User: The target is bacterial thymidylate kinase.

Target sequence: MKEKGCLVFFCGKMGAGKSTQAKQMAEKRNAVLLSEDVWLAELYPNLILSFKDYLTYSARLKPLIREHVQNILSTGTNVVMDFPANTVVQRKWFLSLVAAINAPHEFFYLEVSDEQCLKRIAQRRKEEPTRAAFDTESVFHQVTKYFEVPTLEEGLNWRD

Starting minibinder sequence: SIDQEYLARQRELAPEAIELFEKLEKDPDNPELQEDYQEVSDEFGRLAYRIVHRHRLSIDQAAFALFAFFEGAPEVLFEIIDGLERAVQ

Modelled complex:
């Protein structure tokens, strides 16, 4: 009997550590790590010039990534996705992906207080200014207005 | 350098965008103000992303920062300029 791989994905506010956690989890689970930022940068060089372009190309990427991840999982290989999952709609996309092929998933909610997130954002600006150009308190507050706390009713397989 | 030309233009655009934002707060359905604000905002965003691509900065983070500006936090424009200037040094 051939088991399918497990899909791992994360929810967390700006500064909660999703990218660090995704890299660590991919190593721990011997998983393929996929990052939206890497795919957009490599597939669409110099084409994303606005927030609207970001939305357009991100949406264009999704059907291809869905099929690619389903194919990887079907070989028994685990996948960690560093992709947005901070809204109910976004999390439903991940759930539908694994449901379609009857694959398992693990969901991690990086529950970090706003105060701690802001401290981590400020520290990153000091230590890694070339990588934290956009990490500011103002951006945090505006983006956090759209953060949707995950609930048990969503059918997520929560891990700690 | 071309990065400094982009940043200099952004420094010109930011106070204009703030002025238009303040006018729109008083007259939010004015189509001429809406169009002017969109044009200034689009130019600012294009310049930001040109620096992003040149230096391989995060596309996602740039999108979130520009989103925050559009949601009514105009002080974000100066934070973006400061962050980009530091990133290209």
């Amino acid at each position: 009997m051939k088991e399918k791989g497990c899909l791992v994905f994360f929810c967390g506010k700006m500064g909660a550590g999703k990218s660090t956690q995704a890299k660590q989890m991919a190593e721990k689970r011997n998983a393929v790590l996929l990052s939206e930022d890497v795919w957009l940068a490599e597939l669409y060089p110099n084409l994303i010039l606005s927030f609207k372009d970001y939305l357009t190309y991100s949406a264009r990427l999704k059907p291809l990534i869905r099929e690619h991840v389903q194919n990887i999982l079907s070989t028994g290989t685990n996948v960690v996705m560093d992709f947005p999952a901070n809204t109910v709609v976004q999390r439903k996309w991940f759930l539908s992906l694994v449901a379609a092929i009857n694959a398992p998933h693990e969901f991690f909610y990086l529950e970090v207080s706003d105060e701690q997130c802001l401290k981590r954002i400020a520290q990153r600006r000091k230590e890694e200014p070339t990588r934290a150009a956009f990490d500011t308190e103002s951006v945090f507050h505006q983006v956090t207005k759209y953060f949707e706390v995950p609930t048990l009713e969503e059918g997520l397989n929560w891990r700690d | 350098s071309i990065d400094q030309e982009y940043l200099a233009r952004q420094r010109e655009l930011a106070p204009e965008a703030i002025e238009l934002f303040e006018k729109l707060e008083k007259d939010p359905d004015n189509p001429e103000l809406q169009e002017d604000y969109q044009e200034v905002s689009d130019e600012f965003g294009r310049l930001a992303y040109r620096i992003v691509h040149r230096h391989r900065l995060s596309i996602d983070q740039a999108a979130f920062a520009l989103f925050a500006f559009f949601e009514g936090a105009p002080e974000v424009l100066f934070e973006i300029i400061d962050g980009l200037e530091r990133a290209v040094q």

All structures and binding effects here are computed, not measured. What does S58N do to the binder?

Expert: S58N makes it far less likely to bind, by the model. S58 sits in a binder loop and hydrogen-bonds to target D37. With asparagine there, the binder cannot be placed reliably, so its new contacts are unknown. The longer amide may not fit where a small hydroxyl does. The starting design remains the reference, the best so far, on which each substitution is made.

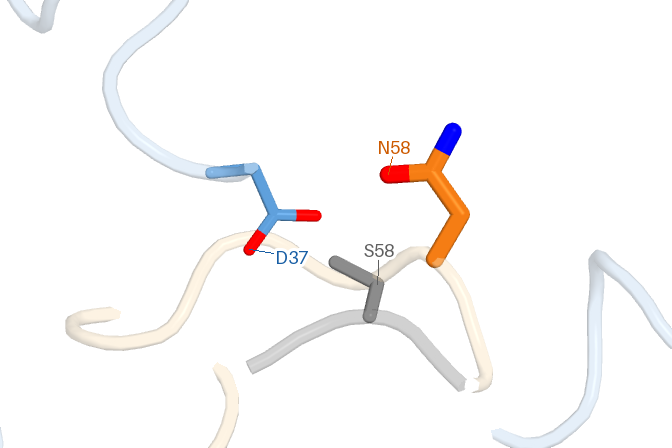
S58N laid onto the earlier design's pose near target D37, with the old side chain gray, the new one orange and the target blue. In every panel, a dashed line is a polar contact in that particular model; the description keeps to bonds found in a majority of the models.

User: What about A63L, in the binder's third helix?

Expert: Predicted affinity is much lower. A63 rests against target F51 and Y54, whereas the leucine design has no dependable bound arrangement. Leucine often suits aromatic neighbors, so the likely problem is a lack of room.

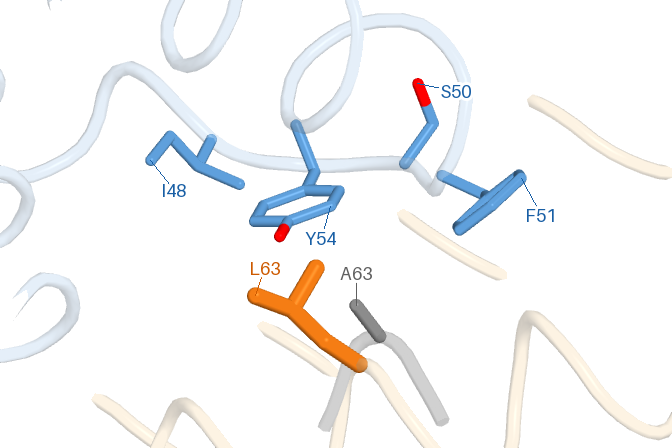
A63L with target I48, S50, F51 and Y54.

User: And A73L, in the loop after that helix?

Expert: A73L is a large predicted loss. The alanine lies against target Q142, and with leucine the model finds no convincing complex. A branched hydrocarbon may be too bulky beside this polar residue.

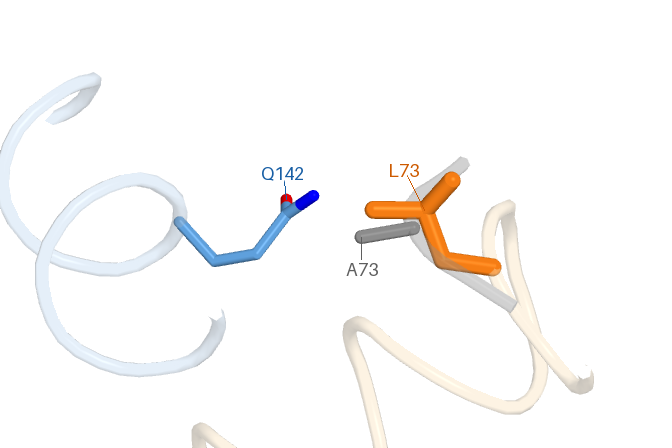
A73L with target Q142.

User: How does R46M, in the second helix, fare?

Expert: It gives a far poorer predicted binder. R46 only grazes target L49, and the methionine design's placement is uncertain. The substitution removes a positive charge, but so faint an original contact does not explain the size of the effect.

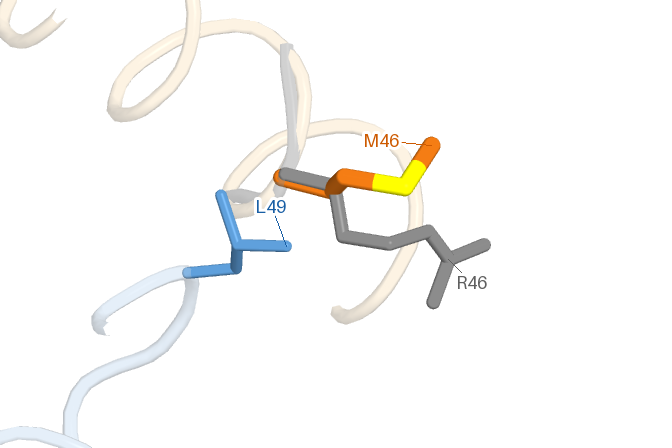
R46M laid onto the earlier design's pose, with target L49.

User: What happens with E71A, near the end of the third helix?

Expert: E71A is expected to reduce affinity. The glutamate lies against target Y146 and hydrogen-bonds to it, while alanine hardly reaches Y146 or Q142. Shortening the side chain plausibly gives up that interaction with nothing in return.

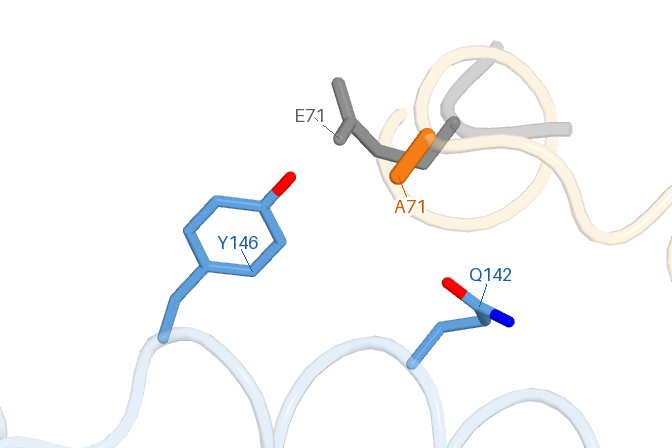
E71A with target Q142 and Y146.

User: And F64H, earlier in the same helix?

Expert: Predicted affinity is about the same. F64 has only marginal contact with target Y54, V139 and V143, and histidine settles against V143. A smaller, more polar ring seems tolerated here, but the substitution is not carried forward.

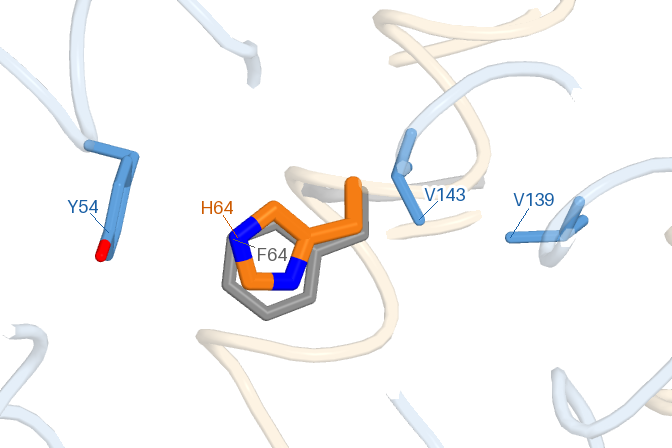
F64H with target Y54, V139 and V143.

User: What does S58F do?

Expert: S58F brings a large predicted loss. The serine's hydrogen bond to target D37 disappears, and the phenylalanine leans on target R131. The binder also shifts, and its R56 loses a salt bridge to target E42. Together with S58N, this suggests that the position needs serine's small size as well as its ability to hydrogen-bond.

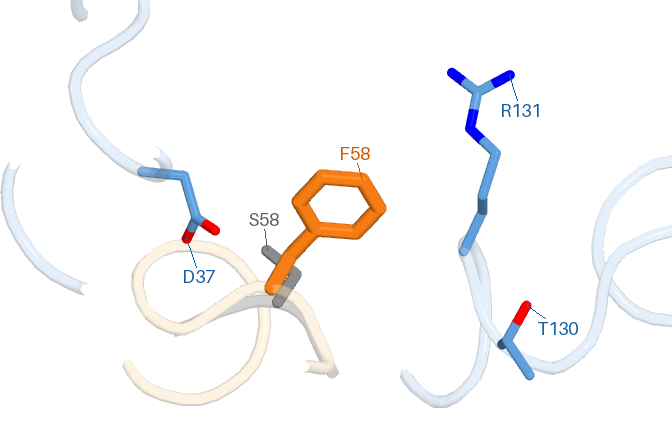
S58F with target D37, T130 and R131.

User: How about D60T, near the start of the third helix?

Expert: D60T makes a better predicted binder. D60 touches target D37 and Y54, but holds its negative charge close to the acidic E36 and D37. Threonine keeps the backbone hydrogen bond to D37 and the contact with Y54, and its hydroxyl hydrogen-bonds to both acids. The benefit probably comes from replacing a repelling charge with a neutral donor. This design becomes the reference.

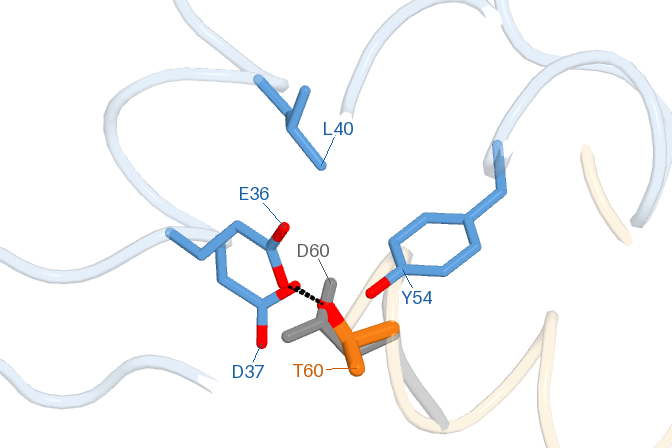
D60T with target E36, D37, L40 and Y54.

User: With T60 in place, what is the effect of R46D?

Expert: The design is less likely to bind, by the model. Arginine and aspartate both merely brush target L49, so the contacts offer no explanation. Since R46M also removes the positive charge, a longer-range electrostatic role is possible. R46 stays.

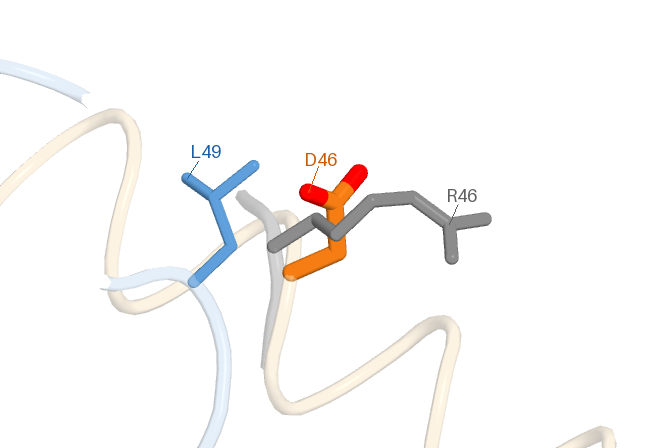
R46D with target L49.

User: And E71L?

Expert: E71L leaves predicted affinity essentially unchanged. Leucine cannot make the hydrogen bond to target Y146 and only skims that residue. Elsewhere, the backbones of binder H55 and R56 gain hydrogen bonds to target R131, and binder L57 moves from T130 to R131. Binder A68 and E79 lose their packing against target V139 and T136, respectively. These changes may cancel out, which could explain the difference from E71A, although the two are made on different references. E71 is retained.

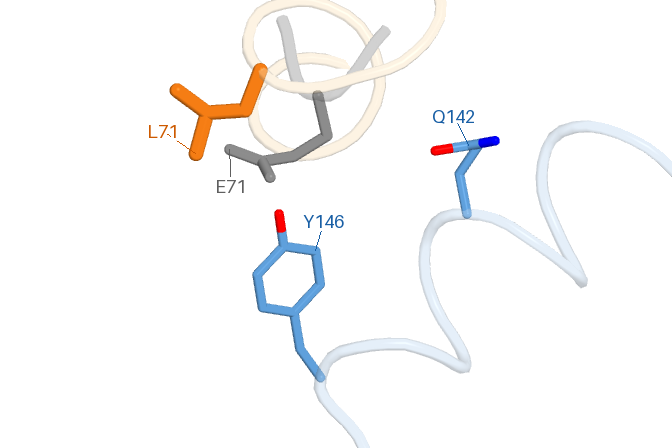
E71L with target Q142 and Y146.

User: What about G83A, in the fourth helix?

Expert: It is expected to reduce affinity sharply. G83 sits at the edge of contact with target R125 and A133. The added methyl group presses against A133, and neighboring binder D82 loses the salt bridge it makes with R125 in the reference. Alanine usually favors a helix more than glycine does, but here having no side chain may allow a closer approach to the target.

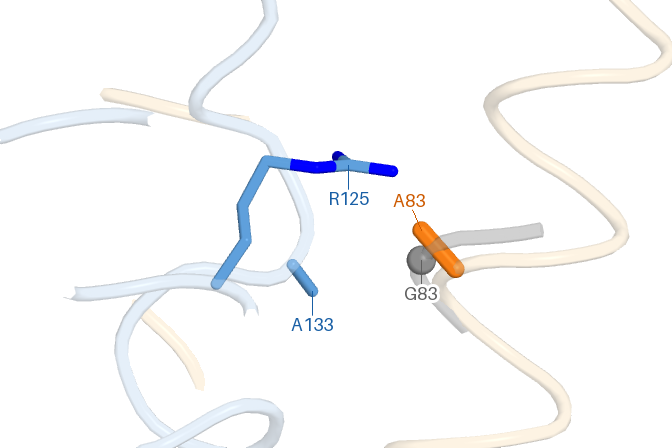
G83A with target R125 and A133.

User: How does A68H, in the third helix, compare?

Expert: The model rates it about as likely to bind as the reference. Alanine contacts target V139 and Q142, while histidine contacts Q142 and Y146. Binder H55, R56 and L57 engage target R131 as they do with E71L, and L57 leaves T130. Meanwhile, binder E71 loses its hydrogen bond to Y146, and binder D82 its salt bridge to R125. This looks like an even exchange, and it suggests that losing that salt bridge may not fully explain G83A. The reference keeps A68.

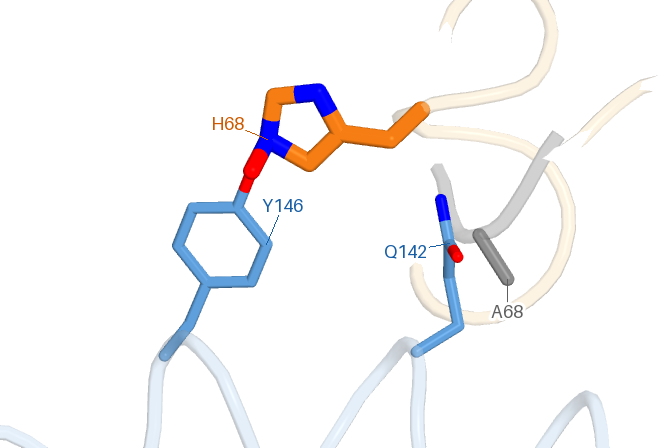
A68H with target Q142 and Y146, the old binder laid onto the new pose.

User: What does G72N do, at the end of that helix?

Expert: Predicted affinity is higher with G72N. Glycine scarcely meets target Q142, whereas the asparagine amide hydrogen-bonds to target Y146. Binder E71 gives up its own bond to Y146, and binder A68 loses contact with target V139. Binder H55, R56 and L57 again engage target R131, with L57 leaving T130. Those R131 contacts also appear with E71L and A68H without a net benefit, so the new bond from N72 is the likelier cause. This design, D60T+G72N, becomes the reference.

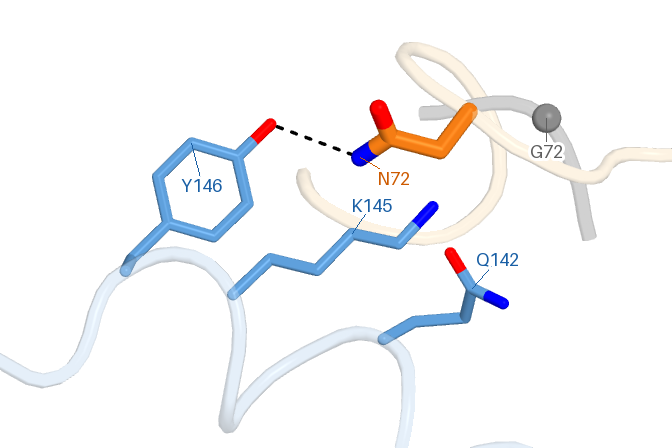
G72N with target Q142, K145 and Y146.

User: And A63E on that reference?

Expert: A63E yields a much poorer predicted binder. Glutamate still lies against target F51 and Y54, but binder F64 loses the contacts it has with both rings in the reference, and binder H55 loses its backbone hydrogen bond to target R131. A charge is probably costly on this aromatic surface. Since uncharged leucine also fares badly, size is the likely common problem.

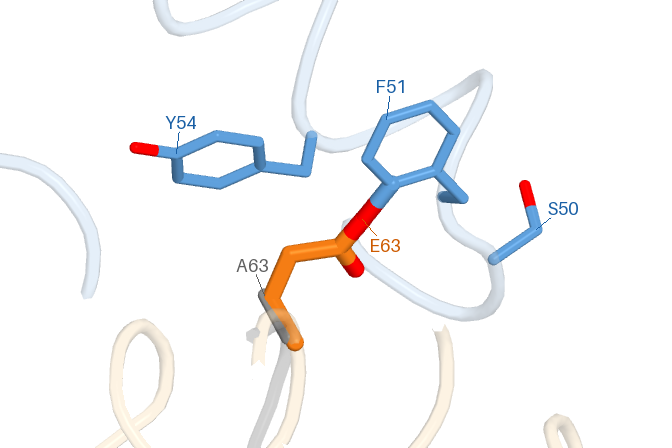
A63E with target S50, F51 and Y54.

User: What about G45Q, in the second helix?

Expert: There is no appreciable predicted gain or loss. Glycine makes glancing contact with target L49, and glutamine only skirts L49 and F51. The position appears to have room for a longer polar side chain without offering it a firm partner, and the reference is unchanged.

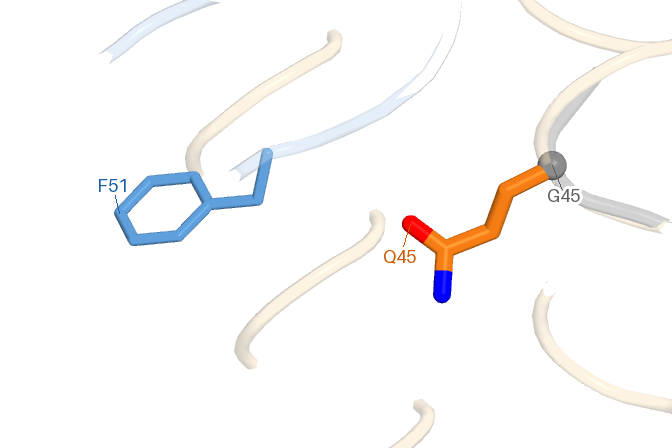
G45Q with target F51.

User: Which design is best overall?

Expert: D60T+G72N, which is a far better predicted binder than the starting design and has a confidently modelled interface.

Its sequence: SIDQEYLARQRELAPEAIELFEKLEKDPDNPELQEDYQEVSDEFGRLAYRIVHRHRLSITQAAFALFAFFENAPEVLFEIIDGLERAVQ

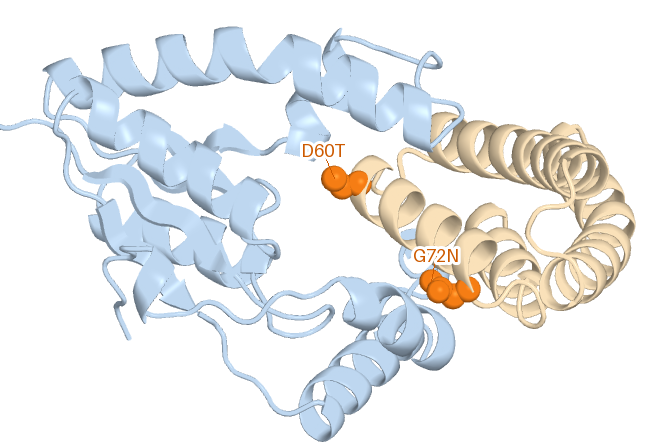
The whole final complex, with the target pale blue, the binder pale orange and the side chains changed by D60T+G72N as orange spheres.

User: What does this target want from a binder?

Expert: The predictions favor small, neutral hydrogen-bond donors facing the acidic patch at target E36 and D37. In the best design, the side chains of binder S58 and T60 and the backbones of I59 and T60 all bond to D37. At the other end of the third helix, they favor an amide at binder position 72 that reaches target Y146.

Much of the remaining modelled interface is hydrophobic or aromatic, though many of these positions are not varied here. Binder A63 and F64 meet target F51 and Y54, and binder F67 spans F51 and Y146. Binder Y49, H53 and I59 gather around target I48, while binder V52, Q61, A62, A65 and I80 surround target F134. Among the polar contacts, binder R56 pairs with target E42, and binder E79 bonds to target T136 and S138.

On the binder, the predictions favor keeping alanine at 63 and 73, glycine at 83 and, for reasons the contacts leave unclear, arginine at 46. They tolerate G45Q, F64H, A68H and E71L individually without rewarding them. They disfavor a negative charge at 60, trimming E71 to alanine and, most strongly, extra bulk at 58, 63, 73 or 83 and methionine at 46.